Mutating a minibinder against a Gp49 family protein

The target, a Gp49 family protein from Neobacillus cucumis or possibly one domain of it, has this sequence: MRVYQVKGTSNKVELLEMMGNGKVKVRDLYTNEVIEIPQSAFQMAFEPASLSVEDYKKIKEPEWTSQSSRMEAESVLEKSHMEIVELFGNCTIVAVQLHNGYVLVESYICNDSSEYNRDQNVQQCLEQIKKKIFDLETYKLQSANLQELE

The starting design is a minibinder of 94 residues: GKLKKFKKTEIDEDDGVTVTVYANFNPDNTLTLLIFFEDDDDDDDDDDDAALLLTIDKDGKELRSEENSKNLKKHEKLIRKIIKKYFKIFLKQQ

The two are predicted to dock like this:
Amino acid sequence: MRVYQVKGTSNKVELLEMMGNGKVKVRDLYTNEVIEIPQSAFQMAFEPASLSVEDYKKIKEPEWTSQSSRMEAESVLEKSHMEIVELFGNCTIVAVQLHNGYVLVESYICNDSSEYNRDQNVQQCLEQIKKKIFDLETYKLQSANLQELE
Amino acid sequence: GKLKKFKKTEIDEDDGVTVTVYANFNPDNTLTLLIFFEDDDDDDDDDDDAALLLTIDKDGKELRSEENSKNLKKHEKLIRKIIKKYFKIFLKQQ
Repeated sequence: MRVYQVKGTSNKVELLEMMGNGKVKVRDLYTNEVIEIPQSAFQMAFEPASLSVEDYKKIKEPEWTSQSSRMEAESVLEKSHMEIVELFGNCTIVAVQLHNGYVLVESYICNDSSEYNRDQNVQQCLEQIKKKIFDLETYKLQSANLQELE
Repeated sequence: GKLKKFKKTEIDEDDGVTVTVYANFNPDNTLTLLIFFEDDDDDDDDDDDAALLLTIDKDGKELRSEENSKNLKKHEKLIRKIIKKYFKIFLKQQ
């Protein structure tokens, strides 16, 4: 989760997407409201931030079915390194190394080799990897909520 | 004390200019305003986008004032109206 705050405040947002129209899409962590901000305004008014234990008690968790959660998983995947391996004429393996070095692996085995399609198999693997990315982000949020202040 | 609010407000005052205001009533009894202007006449003209980040204490003293564009001067009258509006609301919330 890419967390920013408005300078001089404790209002925190998640950076969802650098849109291609010169705007930035963010999610307010306390209301789940999605807002669009001009990129120059975002760069001027926002600064990188981290979440405290008190923040985790107040913020809302993203839901997998929301468009913002799917876009976040896609954004993480786009910044990742990917390796594709094909074996035995019927198996596609996709390995993705996330920005933080964590590795996710999925495979697809086509029982009918006449229907083997590498690009389709890769996309099916990537969909499962995106689901795992979302699950990891959810686990991270839940783990931080259980953390005591030291 | 612990209320922290980030409010989105859209104000469209002139043809072709969209104004968005985010106001936050900070726990230290200050008002932060993020104001940005979007002109819809040109597709890729970044010079038309303007933004102001402003923090004011309860006495009206500016603690922070940051801007990303020289284009704020053409919006000076509207900016003053916005500051007056939200400062009045801020004082009522004390």

The binder lays a sheet of five strands against the target. In the middle, binder Tyr22, Leu34 and Phe36 meet a hydrophobic surface made of target Ile35, Ile37, Pro38, Ala45 and Phe46. On one side, binder Asn24 and Thr32 reach the target loop bearing Thr9 and Asn11. On the other, binder Ala51, Leu53 and Asn68 rest on a short target helix that includes Ser40, Ala41 and Met44. Binder Glu38 and Glu66 form salt bridges with target Lys23 and Lys7, respectively.

All structures here are computed, and every effect described comes from a prediction of the interface, not from a measurement. Each mutant is made from the running best, at first the starting design, and compared with it. All mutations are in the binder.

1. What happens on changing phenylalanine 36 to histidine, aspartate 49 to asparagine and glutamate 66 to threonine? The mutant is expected to be a far weaker binder and is set aside. It cannot be placed reliably on the target, so only the old contacts offer clues. Phe36 lies against target Ile37 and Pro38, a nonpolar surface that probably suits histidine less well. Glu66 pairs with target Lys7 and rests on Met44, and threonine is too short and lacks the charge to do the same. Asp49 only grazes the target. Any share of the blame is an inference, since the mutations come together.

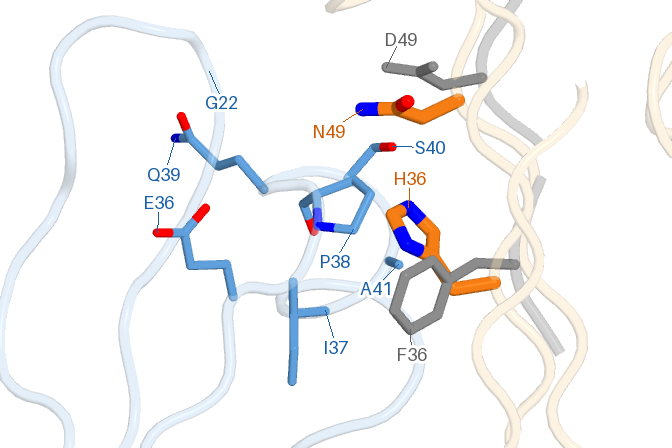
Phenylalanine 36 to histidine and aspartate 49 to asparagine near target Ile37, Pro38 and Ser40, with the mutant overlaid on the earlier pose and, as in all close-ups, old side chains gray, new ones orange and target residues blue. These views use one predicted model apiece and draw its polar contacts as dashes; the text goes by what most predictions agree on, which may be fewer bonds.

2. How does leucine 52 to isoleucine fare? It is predicted to be tolerated, with no real gain, and the running best stays. In the fourth strand, either side chain only brushes target Met44. Exchanging similar hydrophobic residues at such a marginal contact seems to matter little.

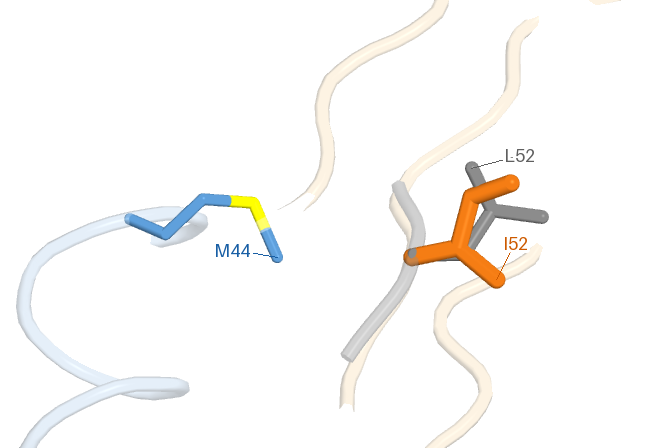
Leucine 52 to isoleucine beside target Met44.

3. What follows from leucine 3 to methionine, asparagine 24 to leucine and glutamate 67 to glutamine? Together they are expected to enhance affinity, and this mutant becomes the running best. In the second strand, Asn24 touches target Thr9 and hydrogen bonds to Asn11, whereas Leu24 sits against target Val6 and Asn11. Binder Asn26 now meets Thr9, while binder Leu53 loses touch with target Lys7. Position 3 has no lasting contact and position 67 only skims target Met44, before and after. Covering the nonpolar Val6 with leucine is thus the likeliest source of the gain, though it is not tested alone.

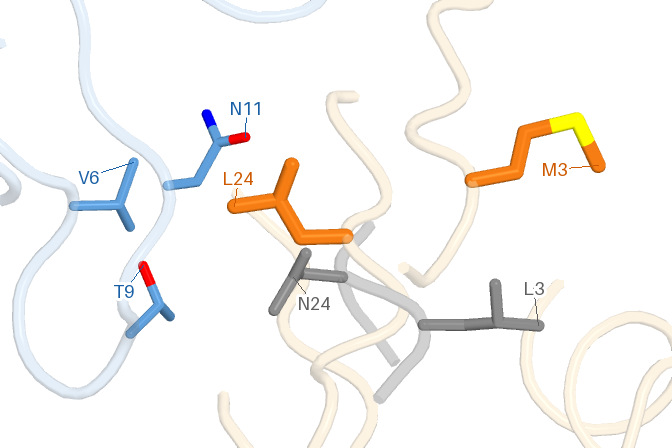
Asparagine 24 to leucine and leucine 3 to methionine, with target Val6, Thr9 and Asn11.

4. What is the effect of glutamine 93 to alanine? Predicted affinity is essentially unchanged, and the mutation is not carried forward. The residue lies near the end of the binder's helix, where neither side chain keeps any contact with the target.

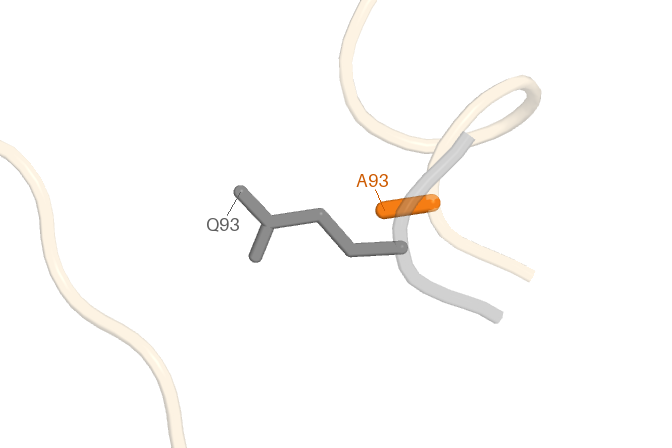
Glutamine 93 to alanine, with no target residue near enough to draw.

5. What do lysine 5 to serine, lysine 7 to tyrosine and proline 27 to glutamate do? The combination is predicted to be advantageous and becomes the running best. Neither lysine, both in the first strand, holds a steady contact in the previous design. Now Ser5 hydrogen bonds to target Asp28, and Tyr7 leans on target Ile35. In a loop, Pro27 hardly reaches target Ser10, but Glu27 forms a salt bridge with target Lys58. Binder Tyr22 also gains contact with target Phe46. The interface appears to grow at its edges, although this mutant cannot show which addition counts most.

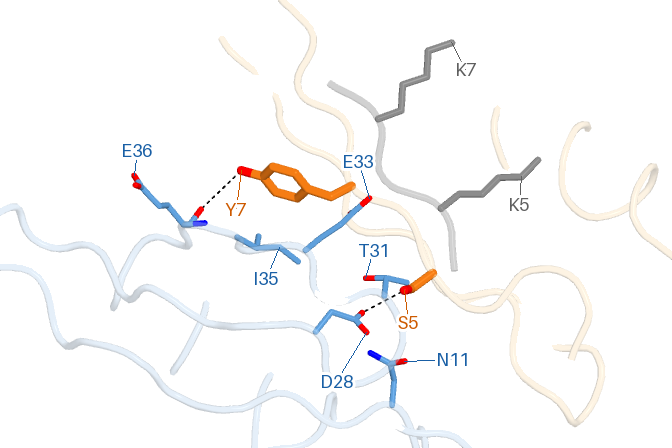
Lysine 5 to serine and lysine 7 to tyrosine near target Asp28, Glu33 and Ile35.

6. How does the design respond to asparagine 26 to histidine, threonine 32 to tyrosine and arginine 64 to tyrosine? A large drop in affinity is expected, and the mutant is discarded. No dependable bound structure emerges. In the running best, the compact Asn26 and Thr32 both sit against target Thr9, and Arg64 lies along target Lys7. Putting rings at all three positions may crowd this stretch of target loop, but the mutations cannot be judged separately.

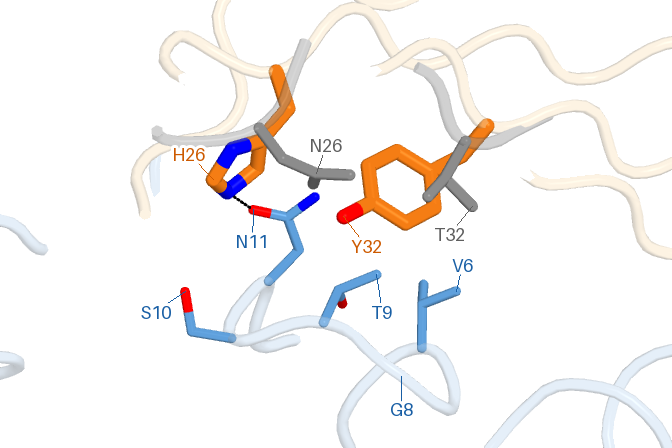
Threonine 32 to tyrosine and asparagine 26 to histidine by target Gly8, Thr9 and Ser10.

7. What comes of tyrosine 22 to histidine, glutamate 27 to glutamine and threonine 32 to asparagine? This set is predicted to be severely damaging and is not kept. The model finds no convincing way to dock it. In the running best, Tyr22 does two jobs: its ring lies on target Ile35 and Phe46, and it hydrogen bonds to target Asn11 and Asp28. The shorter histidine probably cannot do both. Gln27 lacks the charge that pairs with target Lys58, and Asn32 lacks the methyl group that threonine can offer target Thr9. Each loss is a plausible contributor.

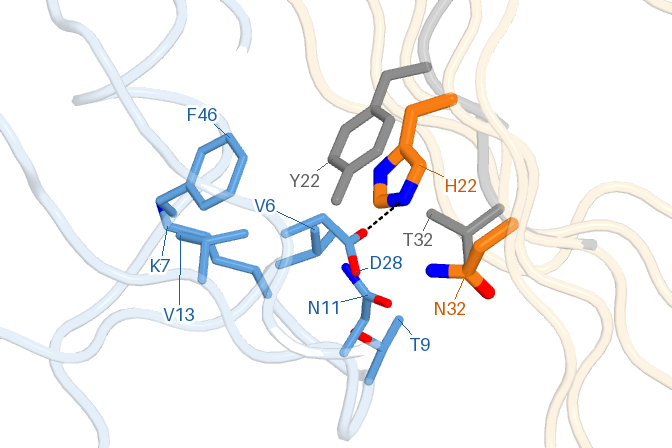
Tyrosine 22 to histidine and threonine 32 to asparagine among target Thr9, Asn11, Asp28 and Phe46.

8. Where do leucine 34 to phenylalanine, alanine 51 to aspartate and glutamate 66 to glycine lead? They give what is expected to be a much weaker binder, so the running best stands. With no trustworthy complex to inspect, the reasons must be inferred. Leu34 fits against target Ala45 and Phe46, where a ring may be too bulky. Ala51 faces target Ala41, which offers no partner for an aspartate's charge. Gly66 has no side chain to reach target Lys7 or Met44, and glycine also tends to loosen a strand.

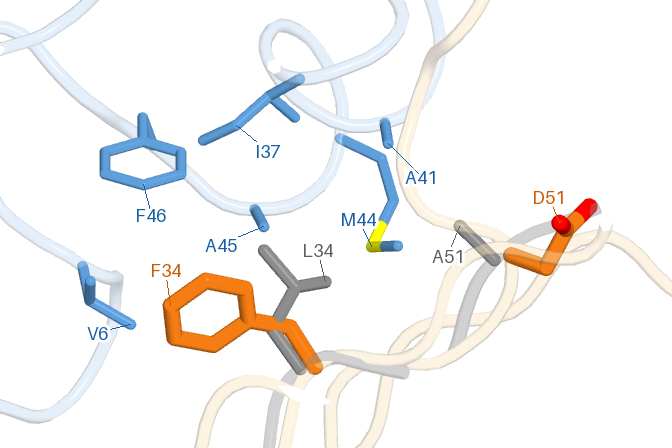
Leucine 34 to phenylalanine and alanine 51 to aspartate near target Ala41, Ala45 and Phe46, with the mutant overlaid on the earlier pose.

9. What results from tyrosine 22 to serine, asparagine 26 to leucine and phenylalanine 36 to valine? These mutations are expected to reduce affinity and are dropped. Ser22 scarcely reaches target Ile35 and keeps none of the tyrosine's other contacts. Val36 still meets target Pro38 but trades Ile37 for Ala41, while Leu26 stays on target Thr9. Elsewhere, binder Leu53 gains target Val6, but binder Leu24 and Glu66 lose target Thr9 and Met44, respectively. Shrinking both aromatic residues probably leaves the hydrophobic centre poorly filled.

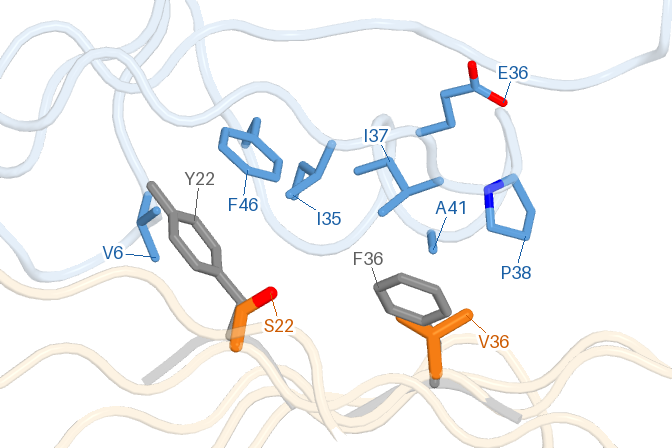
Tyrosine 22 to serine and phenylalanine 36 to valine over target Ile35, Ile37, Pro38 and Phe46.

10. What does glutamate 66 to proline do on its own? It is predicted to be damaging, and the running best is unchanged. The salt bridge to target Lys7 and the contact with Met44 both disappear, and a new contact between binder Met3 and target Tyr30 does not compensate. This mutant isolates position 66 and suggests that the glutamate's contacts matter, though proline may also distort the fifth strand.

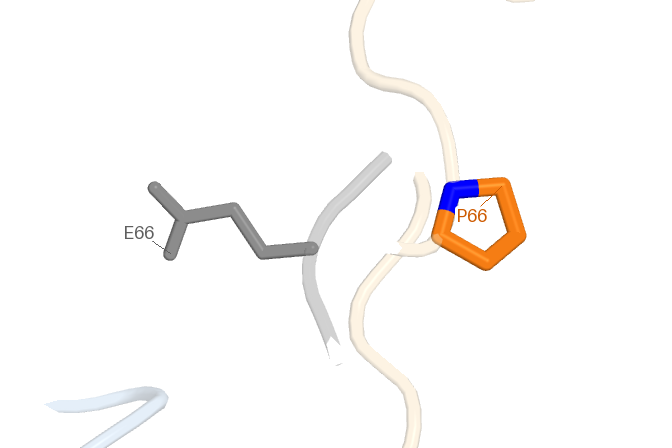
Glutamate 66 to proline, with the previous binder overlaid on the new pose and no target residue near enough to draw.

11. What about arginine 64 to threonine? The mutant is expected to bind about as well as the running best and does not replace it. Arg64 lies against target Lys7, while Thr64 makes no lasting contact. A contact between two positively charged side chains is probably worth little, unlike the pairing of Glu66 with the same lysine.

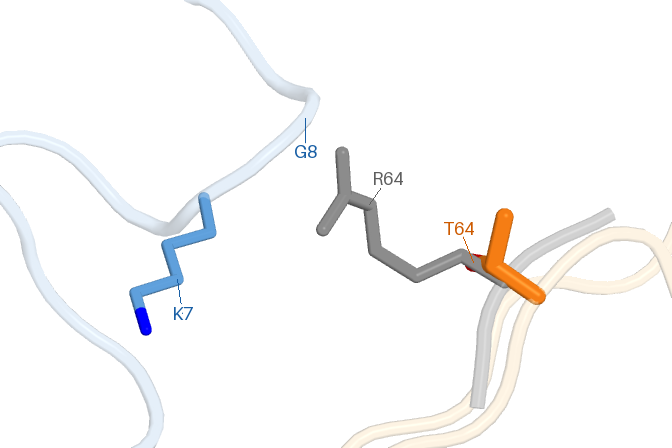
Arginine 64 to threonine next to target Lys7 and Gly8.

12. How does alanine 51 to tyrosine turn out? It is expected to reduce affinity and is left behind. Ala51 touches just target Ala41, whereas Tyr51 also covers Pro38 and Ser40 and hydrogen bonds to Ser40. However, binder Asp49 loses target Pro38, and binder Leu53 loses target Met44. The large ring may wedge its neighbours away from the target. A residue can gain contacts while the interface as a whole suffers.

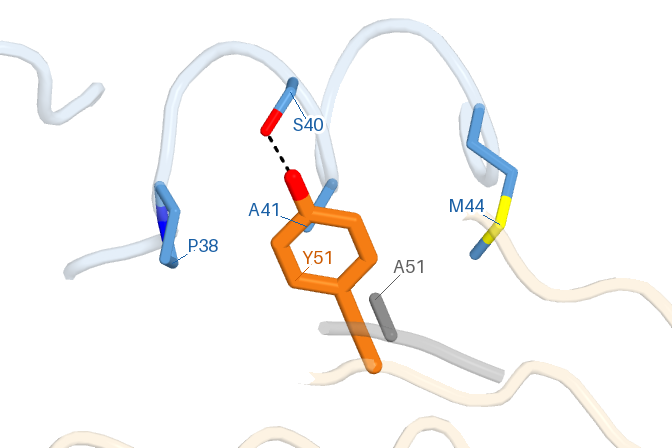
Alanine 51 to tyrosine against target Pro38, Ser40, Ala41 and Met44.

13. What happens on returning tyrosine 7 to lysine? The reversal is predicted to be tolerated, with little change either way, and Tyr7 stays. The tyrosine's contact with target Ile35 is lost, and the lysine merely grazes target Glu33. This suggests that the gain in mutant 5 owes more to Ser5, Glu27 or both.

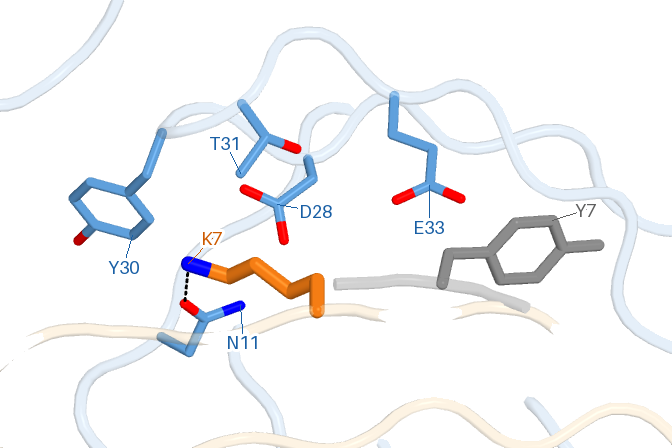
Tyrosine 7 to lysine near target Thr31 and Glu33, with the previous binder overlaid on the new pose.

14. What is the effect of phenylalanine 6 to histidine, tyrosine 7 to isoleucine and tyrosine 22 to phenylalanine? A weaker binder is expected, and the mutations are not kept. Position 6 loses a faint contact with target Glu33, and position 7 leaves target Ile35. Phe22 still lies on target Ile35 and Phe46 and adds Val6, but without a hydroxyl it cannot hydrogen bond to Asn11 or Asp28. Since mutant 13 shows that Tyr7 can be spared, the missing hydroxyl is a reasonable suspect, although His6 or Ile7 could contribute.

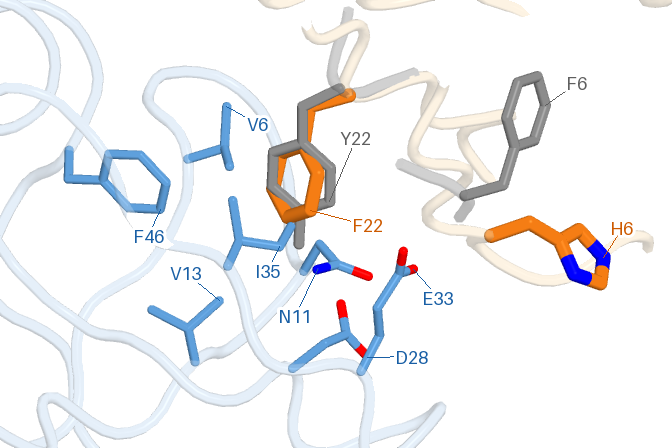
Tyrosine 22 to phenylalanine and phenylalanine 6 to histidine, with target Asn11, Asp28, Ile35 and Phe46.

15. How does threonine 20 to serine fare? It is expected to enhance affinity, and the mutant becomes the running best. Neither residue, in the second strand, stays in contact with the target, so the contacts do not explain the gain.

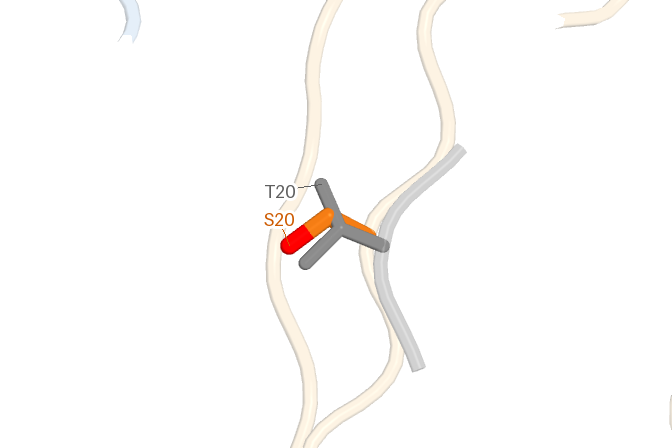
Threonine 20 to serine, with no target residue near enough to draw.

16. What follows from serine 5 to arginine, aspartate 39 to serine and arginine 64 to aspartate? The combination is predicted to be damaging and is set aside. Arg5 replaces the serine's hydrogen bond to target Asp28 with a salt bridge, hydrogen bonds to Asn11, and lies against Asn11 and Tyr30. Binder Asn68 also gains a hydrogen bond to the backbone of target Ser40. Position 39 stays clear of the target, and Asp64 gives up the contact with target Lys7, which mutant 11 suggests is dispensable. The contacts leave this decline unexplained.

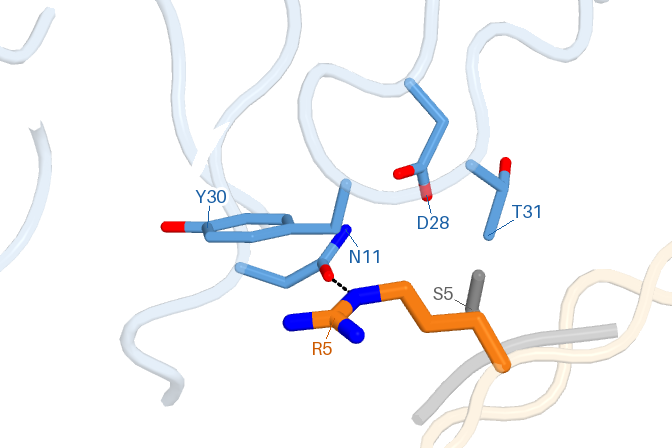
Serine 5 to arginine among target Asn11, Asp28 and Tyr30.

17. What do lysine 4 to threonine, leucine 53 to isoleucine and glutamate 66 to isoleucine do? They are expected to reduce affinity sharply, and the running best remains. Position 4 has no steady contact in either form. Ile53 keeps target Met44 but loses Ala45, and Ile66 keeps Met44 but cannot form the salt bridge with Lys7. Further off, binder Leu24 and Asn26 leave target Thr9, and binder Asn68 loses its hydrogen bond to target Ser40. New hydrogen bonds from binder Ser5 to target Thr31 and from binder Tyr7 to the backbone of target Glu36 do not offset this, nor does binder Leu34 reaching target Val6. Such scattered changes suggest that the whole sheet shifts.

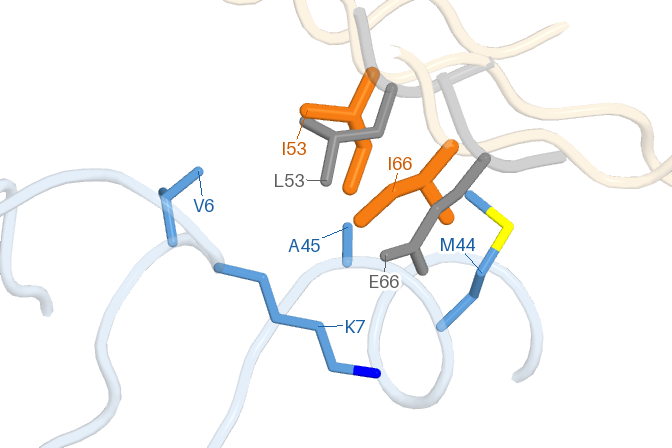
Leucine 53 to isoleucine and glutamate 66 to isoleucine facing target Lys7, Met44 and Ala45.

The overall best is mutant 15, which carries Met3, Ser5, Tyr7, Ser20, Leu24, Glu27 and Gln67. Its interface is modelled with confidence, and it is expected to be a far stronger binder than the starting design.

Its sequence is: GKMKSFYKTEIDEDDGVTVSVYALFNEDNTLTLLIFFEDDDDDDDDDDDAALLLTIDKDGKELRSEQNSKNLKKHEKLIRKIIKKYFKIFLKQQ

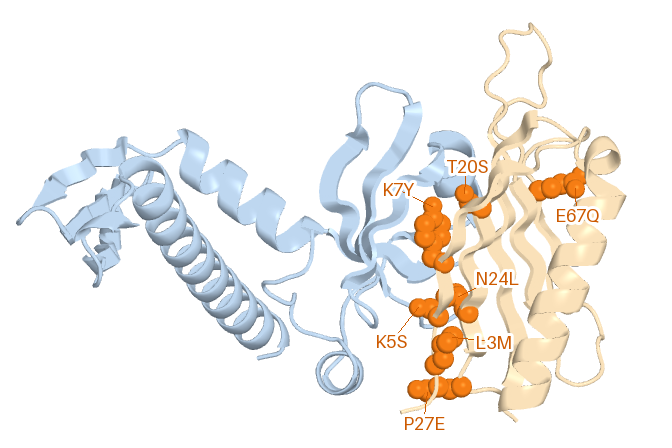
The final complex, with the target pale blue, the binder pale orange and the side chains that differ from the start as orange spheres.

For this target, the predictions favor a well-filled hydrophobic centre on the binder's sheet. Tyr22 covers target Val6, Ile35 and Phe46 while hydrogen bonding to Asn11 and Asp28. Phe36 covers target Ile37 and Pro38, and leucines at 24, 34 and 53 meet target Val6, Met44, Ala45 and Phe46. Around this centre, they favor acidic residues opposite the target's lysines: Glu66 for Lys7, Glu27 for Lys58 and the untested Glu38 for Lys23. Compact side chains appear to suit binder position 51, facing target Ala41, position 32, facing Thr9, and position 5, facing Asp28. Serine is favored at 20 for reasons unknown, while positions 7, 52, 64 and 93 each accept the single substitution tried.

The predictions argue against bulk at position 51 and against losing Glu66, since every mutant lacking it is expected to bind more weakly. Replacing Tyr22, Thr32 or Phe36 also looks risky, though that evidence comes only from combined mutations.